# Mutations in a nanobody against nitrogen regulatory protein P-II

The target is nitrogen regulatory protein P-II from the Terrabacteria group, and the binder is a nanobody; residues are numbered sequentially along each chain as shown.

Target sequence: MKKMTKIEIITRPEKLEALKEALNKIGVTGMTVTQVLGYGLQKGHREVYRGSEYTVNLVPKVKVEIVVCEVPVEKVIDTAKTVCRTGNVGDGKIFVYGIDNAVRIRTGEEGDSAIIDPADFHVLNS

Starting nanobody: QVQLQESGGGLVQAGGSLRLSCAASGNTSSINEMGWYRQAPGKEREFVAAILTNGISNYADSVKGRFTISRDNAKNTVYLQMNSLKPEDTAVYYCASNFEKYWGQGTQVTVSS

Predicted starting complex, target first:
């Protein structure tokens, strides 16, 4: 059974479309996107403002979650790092998780079979 | 180990163009990413552009539409085509690879008004 890895990318909302396109180019087709608020310090949002020296900002981010077994994890990480980088604080983070099992709800398929979808291109005839 | 050598810097009038080159040598099979950074006097080094071996690329907002990064896989060389240059683009330009692991010596770009 192929090792399954979940990759969670938290980054700037304006990077979402470029990230989607780049991940598709390397063979990632399934992803879940969630709009979130990131809690942390932001450069340029930290100007000294009349006694608010430790105010931590909630900043809009996107969270992109994907599970891979055939696409190399390093290729996903390199792609996300390249596309999402601005060089400034707030570029985001990537978290990598091992996945014990996956189950396709429709069919009950388990493991890597549940995350590989051959029907995307050819099985559309009925 | 990867060695990087920049070339193509120089003096140019505002509105003009330059093309920078960065030739990689050594363990070039280990290169997964190459990019360009720049540092103006008294400023922090800043990201300019980067490209993966498969052509996926990204640019700093300040250079989008004016600069183009490209690569020649056979020569292990990355190029930065710089058009519509502004005095603000004056800096030492550095090539880097493997997400800032290896660095070149830098090449001066000066844009006169």
């Amino acid at each position: 059974m192929k090792k399954m890895t979940k990759i969670e990318i938290i980054t700037r909302p304006e990077k979402l479309e470029a990230l989607k396109e780049a991940l598709n180019k390397i063979g990632v087709t399934g992803m879940t996107v969630t709009q979130v608020l990131g809690y942390g310090l932001q450069k340029g949002h930290r100007e000294v403002y009349r006694g608010s020296e430790y105010t931590v900002n909630l900043v809009p981010k996107v969270k992109v979650e994907i599970v891979v077994c055939e696409v190399p994890v390093e290729k996903v990480i390199d792609t996300a790092k390249t596309v999402c980088r601005t060089g400034n604080v707030g570029d985001g983070k990537i978290f990598v998780y091992g996945i014990d099992n996956a189950v396709r709800i429709r069919t009950g398929e388990e493991g890597d079979s549940a995350i590989i979808d051959p029907a995307d291109f050819h099985v559309l005839n009925s | 180990q990867v060695q990087l050598q920049e070339s193509g810097g120089g003096l140019v009038q505002a509105g003009g163009s330059l093309r920078l080159s960065c030739a990689a040598s050594g363990n070039t099979s280990s290169i997964n990413e190459m990019g360009w950074y720049r540092q103006a006097p008294g400023k922090e080094r800043e990201f300019v552009a980067a490209i993966l071996t498969n052509g996926i690329s990204n640019y700093a907002d300040s250079v989008k539409g004016r600069f183009t990064i490209s690569r020649d896989n056979a020569k292990n060389t990355v190029y930065l085509q710089m058009n519509s240059l502004k005095p603000e683009d004056t800096a030492v330009y550095y090539c880097a690879s493997n997400f800032e692991k290896y660095w070149g010596q830098g090449t001066q770009v000066t844009v006169s008004s």

Structures and binding effects alike were computed, not measured, and any of them could be mistaken.

Round 1. Swapped in together, N32L and F99K seemed to diminish affinity, and by a wide margin in the prediction, so the starting design remained the incumbent, the best design so far. N32, in CDR1, had hydrogen-bonded to the target's D78, while F99, in CDR3, had packed against D78 and K81. The double mutant could not be placed on the target with any confidence, so its new contacts cannot be read. One plausible reason is that K99 brought a positive charge towards the target's K81 while L32 gave up a polar contact. The two mutations were not separated, and neither can be blamed alone.

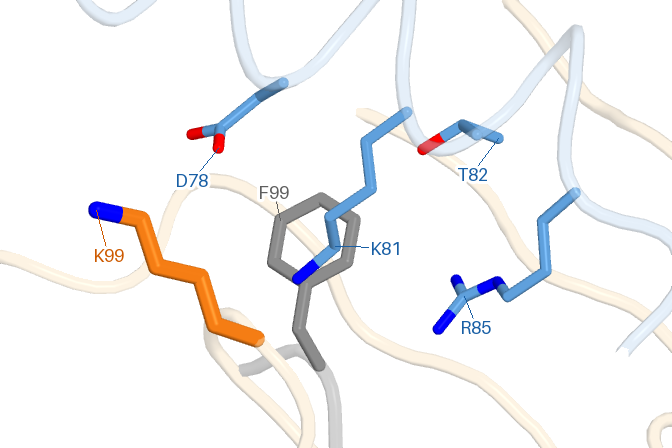
Close-up of F99K in the binder, with the old side chain in gray, the new one in orange and the target's D78, K81, T82 and R85 in blue. Throughout, dashed lines are the polar contacts of just the one model drawn; the text follows the consensus of the predictions, so the two can differ.

Round 2. It was N32K whose consequences for binding were examined next, and binding was predicted to improve; the mutant became the incumbent. The N32 side chain had made a hydrogen bond to D78 on a target helix. In its place, K32 formed modelled salt bridges with both E74 and D78 and also packed against D78. Elsewhere, the binder's framework residue F47 gained a contact with the target's T86. The likely reason is charge: a lysine suits a patch of the target that carries two acids.

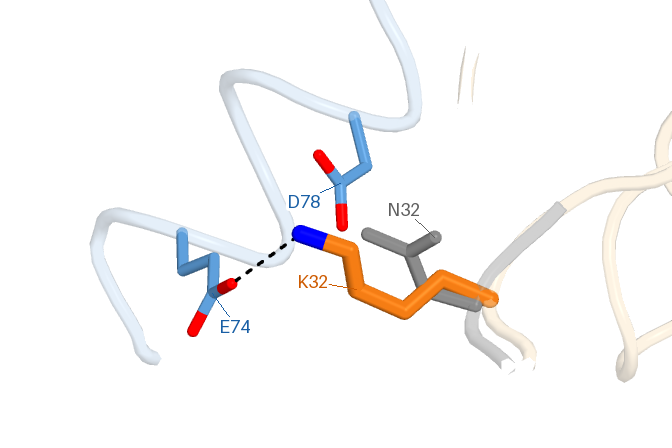
Close-up of N32K in the binder beside the target's E74 and D78.

Round 3. With K32R swapped in, the binder was predicted to end up much weaker, and K32 was kept. The incumbent's lysine bridged E74 and D78, and arginine carries the same positive charge, yet the variant gave no trustworthy placement on the target. Charge alone therefore cannot account for the benefit of K32. Arginine is the larger side chain, and its size may have been the difficulty, but the contacts do not settle this.

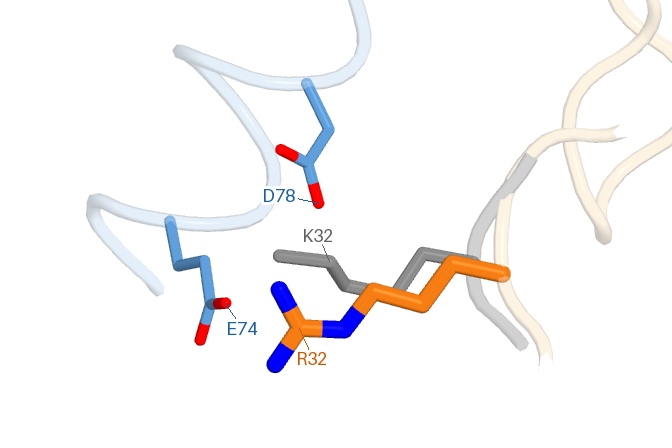
Close-up of K32R in the binder, laid onto the earlier design's pose, with the target's E74 and D78.

Round 4. I56T, by the model's call, was far worse, and the incumbent stood. I56, in CDR2, had packed against A22 and K25 on a target helix. For the threonine variant no reliable arrangement emerged, so there are no new contacts to compare. Threonine is smaller and more polar than isoleucine, and it probably offered less greasy surface to A22 and to the carbon chain of K25.

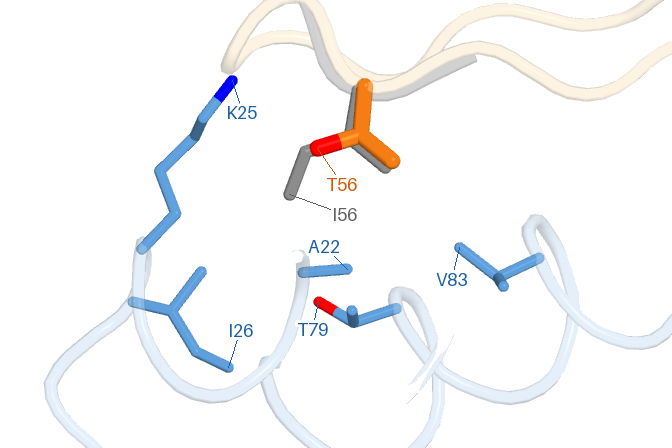
Close-up of I56T in the binder, laid onto the earlier design's pose, with the target's A22, K25, I26, T79 and V83.

Round 5. If K32P and A50G were made together, binding to the target would probably be badly compromised; the incumbent was retained. Proline at 32 has no charge with which to replace the lysine's salt bridges to E74 and D78. A50, in CDR2, had only grazed the target's T82, and glycine removes even its small methyl group. The complex was not modelled confidently. Loss of the positive charge is a reasonable suspect, but the pairing leaves the share of each mutation unknown.

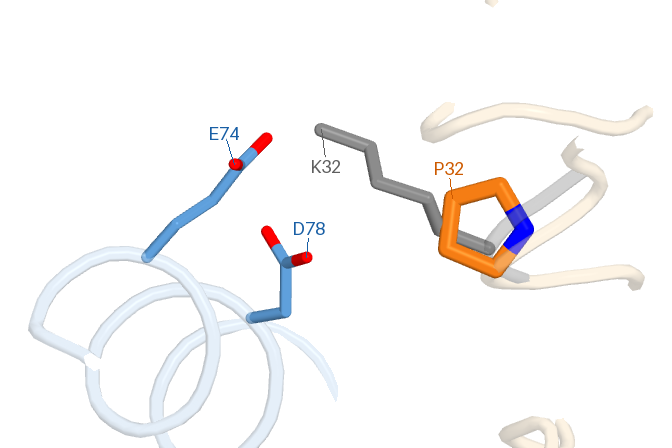
Close-up of K32P in the binder, laid onto the earlier design's pose, with the target's E74 and D78.

Round 6. The F99W variant was predicted to bind much more weakly than the incumbent, which was therefore unchanged. F99 had been lying against D78 and K81 of the target helix. Tryptophan is also aromatic, but it is larger, and the model found no dependable pose for it. Aromatic character was evidently not sufficient here in the prediction, and the added bulk may have been too much for the space available.

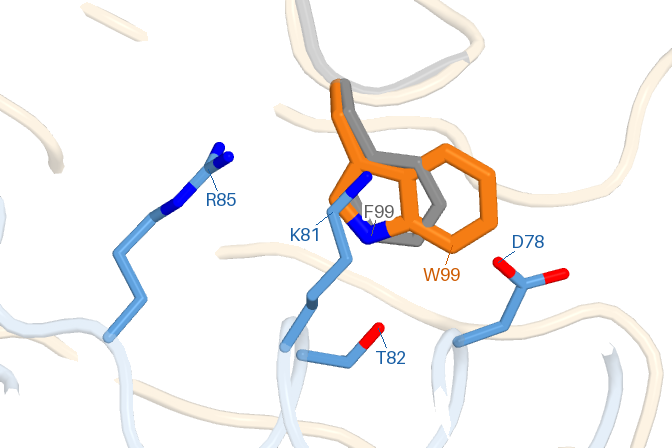
Close-up of F99W in the binder, laid onto the earlier design's pose, with the target's D78, K81, T82 and R85.

Round 7. N58I seemed to diminish affinity, again by a large predicted margin, and was not carried forward. In the incumbent, the side chain of N58 in CDR2 hydrogen-bonded to K15 and to the target's backbone at T82, V83 and R85, and it packed against T82 and V83. Isoleucine can still pack, but its side chain cannot hydrogen-bond. That loss probably mattered, although the variant's own position on the target was too uncertain to show what replaced the old contacts.

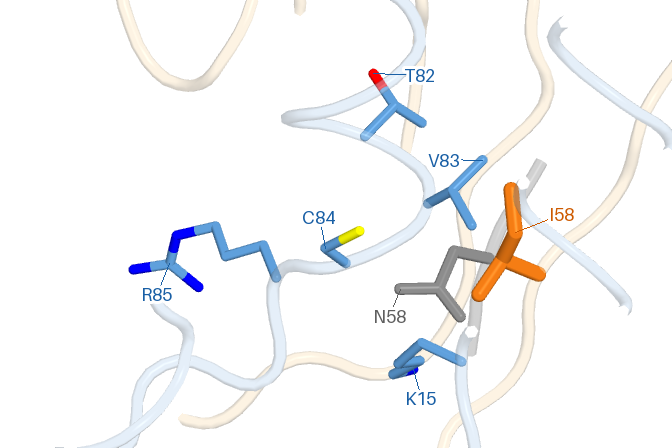
Close-up of N58I in the binder with the target's K15, T82, V83, C84 and R85.

Round 8. It was K32D and L52I, made together, whose consequences for binding were tested here, and binding was predicted to worsen greatly. The incumbent kept both original residues. K32 had bridged E74 and D78; an aspartate there would set a negative charge near two others, which should repel. L52, in CDR2, had packed against D78, T79 and T82, and isoleucine is a hydrophobic residue of similar size. The charge reversal looks the more disruptive change, but the pair was never split, and the modelled pose was unreliable.

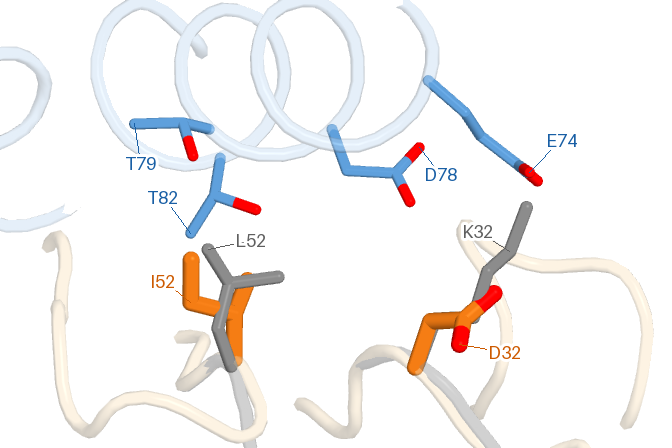
Close-up of L52I and K32D in the binder, laid onto the earlier design's pose, with the target's E74, D78, T79 and T82.

Round 9. Swapping in E33F was predicted to leave the binder much weaker, and E33 stayed. This CDR1 residue had formed a salt bridge with the target's R85 in the starting design, but in the incumbent's model it only brushed T82 and R85. Phenylalanine replaces its negative charge with a bulky aromatic ring, and no firm placement resulted. Losing an acid close to R85 is a likely part of the explanation.

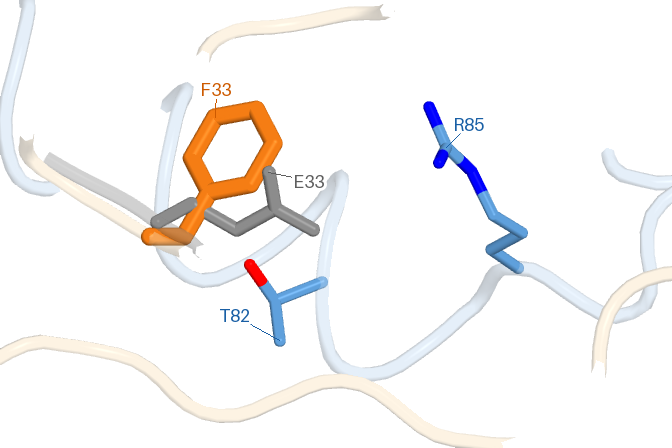
Close-up of E33F in the binder, laid onto the earlier design's pose, with the target's T82 and R85.

Round 10. E33L with E100L: the predicted call was far worse, and both glutamates remained in the incumbent. E33 lay lightly against T82 and R85, while E100, in CDR3, made a salt bridge with R85. The double mutation took two negative charges from the neighbourhood of a positively charged target residue, which probably hurt. The pose could not be trusted, and the test does not show which leucine did the damage.

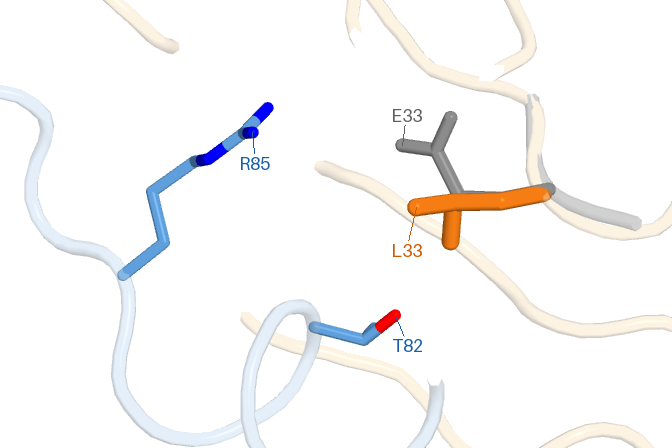
Close-up of E33L in the binder, laid onto the earlier design's pose, with the target's T82 and R85.

Round 11. If I56L were made, binding would probably be compromised, though less drastically than with I56T; the incumbent held its place. This variant was modelled clearly enough to compare. Isoleucine had packed against A22 and K25, whereas leucine kept A22, lost K25 and reached T79, T82 and V83 instead. L52 lost its contact with T79, and N58 its hydrogen bond to K15. Leucine is as hydrophobic as isoleucine but differently branched, so shape probably matters here as well as greasiness.

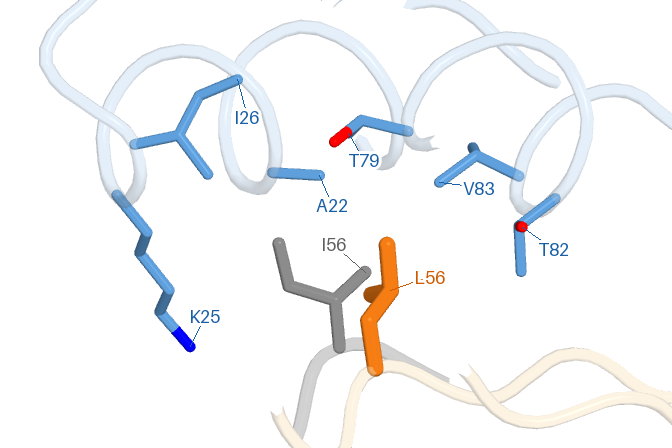
Close-up of I56L in the binder with the target's A22, K25, I26, T79, T82 and V83.

Round 12. The E100V variant was predicted to bind on a par with the incumbent, so E100 was retained. The glutamate's salt bridge with R85 disappeared, and V100 made no lasting contact with the target. A charged pair was thus lost at no predicted cost, which suggests that this salt bridge contributed little overall.

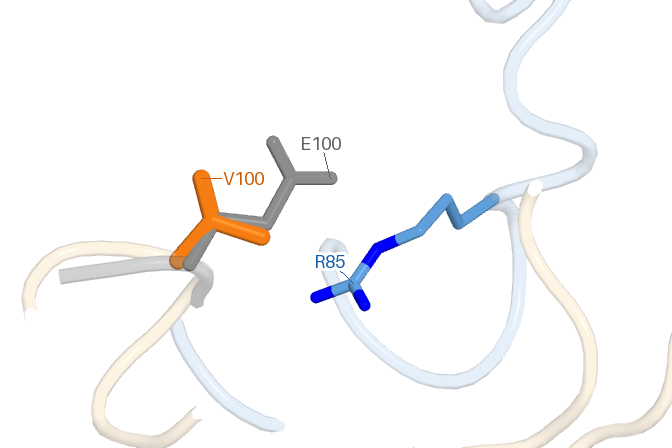
Close-up of E100V in the binder with the target's R85.

Round 13. E100G seemed to enhance affinity in the prediction, and it became the incumbent, still carrying K32. As with valine, the salt bridge to R85 was gone, and the glycine itself held on to nothing on the target. N58 also lost its hydrogen bond to K15. Contacts alone would not have foretold a gain. They suggest only that E100 was dispensable, not why glycine should be better.

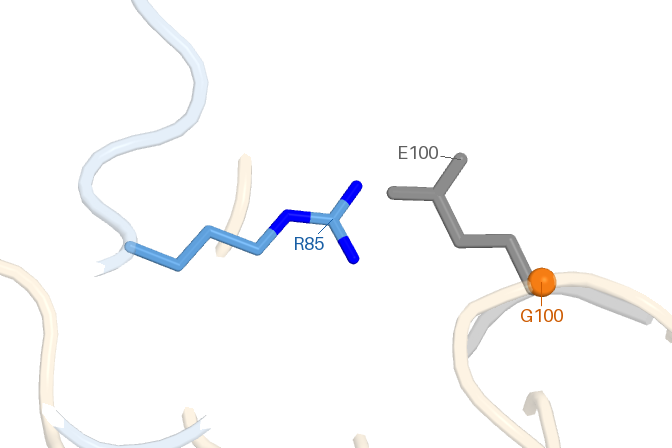
Close-up of E100G in the binder with the target's R85.

Round 14. It was N98D and G100Q, introduced together in CDR3, whose consequences for binding came next, and binding was predicted to improve. The pair was carried forward as the new incumbent. Neither N98 nor D98 had a steady contact with the target, and Q100 merely skimmed R85 where G100 had touched nothing. N58 and F99 both lost packing against T82. The listed contacts therefore do not explain the improvement, and it cannot be assigned to either mutation.

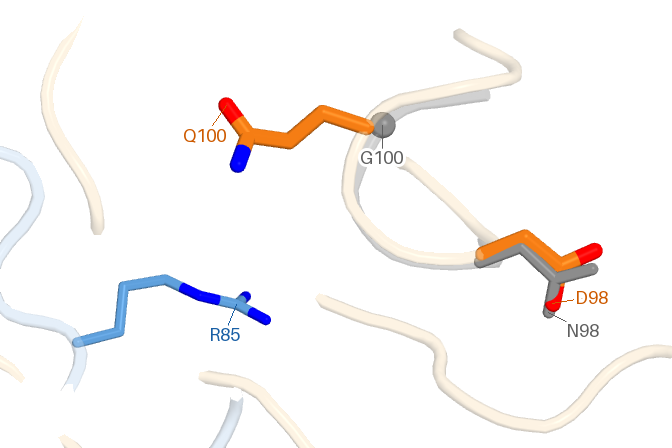
Close-up of G100Q and N98D in the binder with the target's R85.

Round 15. With A50Y swapped in, the binder was predicted to end up much weaker, and A50 was kept. The alanine had made only slight contact with T82 and R85. Tyrosine puts a large aromatic side chain where a very small one had been, and the model lost any confident placement. Crowding is the simplest explanation, though it remains an inference.

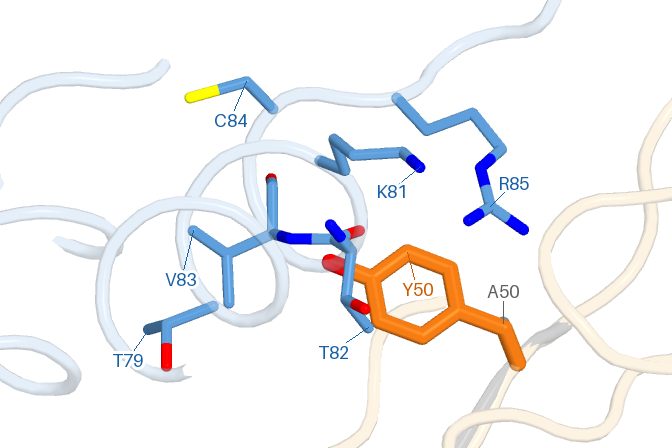
Close-up of A50Y in the binder, laid onto the earlier design's pose, with the target's T79, K81, T82, V83, C84 and R85.

Round 16. N58Y, on the computed call, was far worse, leaving the incumbent as it was. N58 was still hydrogen-bonding through its side chain to the backbone of T82, V83 and R85 and packing against V83. Tyrosine can hydrogen-bond too, but it is much larger than asparagine, and its placement was not credible. The capacity to hydrogen-bond was apparently not enough without a suitable size.

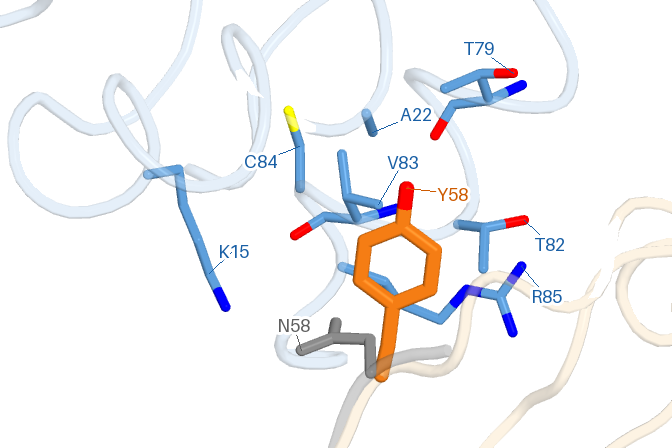
Close-up of N58Y in the binder, laid onto the earlier design's pose, with the target's K15, A22, T79, T82, V83, C84 and R85.

Round 17. If N58G were made, binding would probably be severely compromised, and the incumbent again stood. Glycine has no side chain to make the hydrogen bonds to T82, V83 and R85, and only a faint contact with T82 was left. The binder's Y37 gained packing against R85, and D61 gained packing against T86 and a hydrogen bond to N88, but E33 lost its salt bridge with R85. The new contacts evidently did not compensate in the prediction.

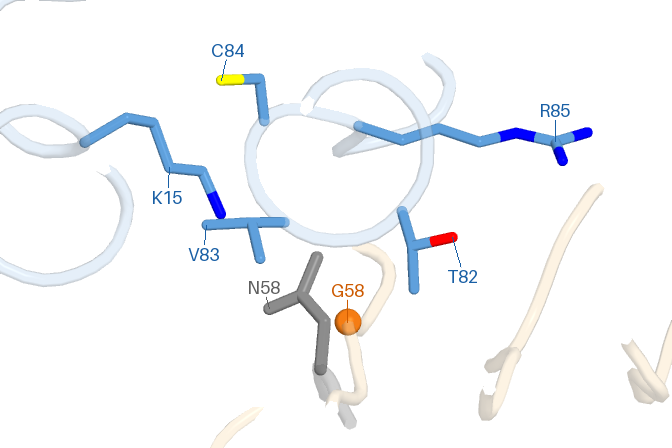
Close-up of N58G in the binder with the target's K15, T82, V83, C84 and R85.

Round 18. The N58H variant was predicted to bind much more weakly than the incumbent, and N58 was retained. Histidine is polar and can hydrogen-bond, but its ring is bulkier than asparagine's side chain. No secure pose was found to show whether the bonds to the backbone of T82, V83 and R85 survived. As with tyrosine, size is a possible reason.

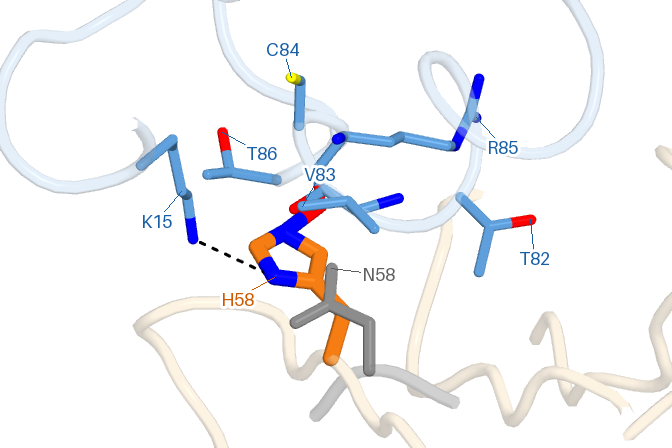
Close-up of N58H in the binder with the target's K15, T82, V83, C84, R85 and T86.

The best design overall was therefore the one from round 14, which differs from the start by N32K, N98D and E100Q and was predicted to bind far better.

Final nanobody: QVQLQESGGGLVQAGGSLRLSCAASGNTSSIKEMGWYRQAPGKEREFVAAILTNGISNYADSVKGRFTISRDNAKNTVYLQMNSLKPEDTAVYYCASDFQKYWGQGTQVTVSS

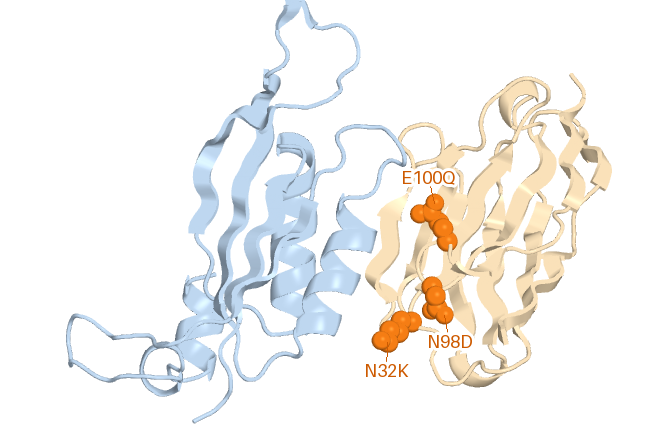
The whole final complex, with the target in pale blue, the binder in pale orange and the side chains that differ from the start as orange spheres.

What this target wants from a binder, as far as the predictions go, is a close match to the helix residues from E74 onwards and the loop after them, with further contacts at A22 and K25. At position 32 they favor lysine, facing the acids E74 and D78; arginine fared badly despite its charge, and leucine, proline and aspartate failed only in company with other mutations. At 58 they favor asparagine, whose compact polar side chain reaches the backbone of T82, V83 and R85; isoleucine, glycine, tyrosine and histidine were all much worse. Position 56 calls for isoleucine against A22 and K25, with leucine a poorer substitute and threonine a much poorer one. Position 99 favors phenylalanine over the larger tryptophan, while lysine there was tried only alongside N32L.

An acid at 33 appears worth keeping near R85, since phenylalanine alone was costly, and position 50 is best left small, at least by comparison with tyrosine. Position 100 is more tolerant: its salt bridge could be lost without predicted harm, and glycine, then glutamine together with D98, accompanied gains that the contacts do not explain. L52 packs against D78, T79 and T82, but was changed only together with K32, so its own importance remains open. The predictions thus advise against bulk at 50 and 58, against losing the acid at 33, and against assuming that a similar residue will serve equally well.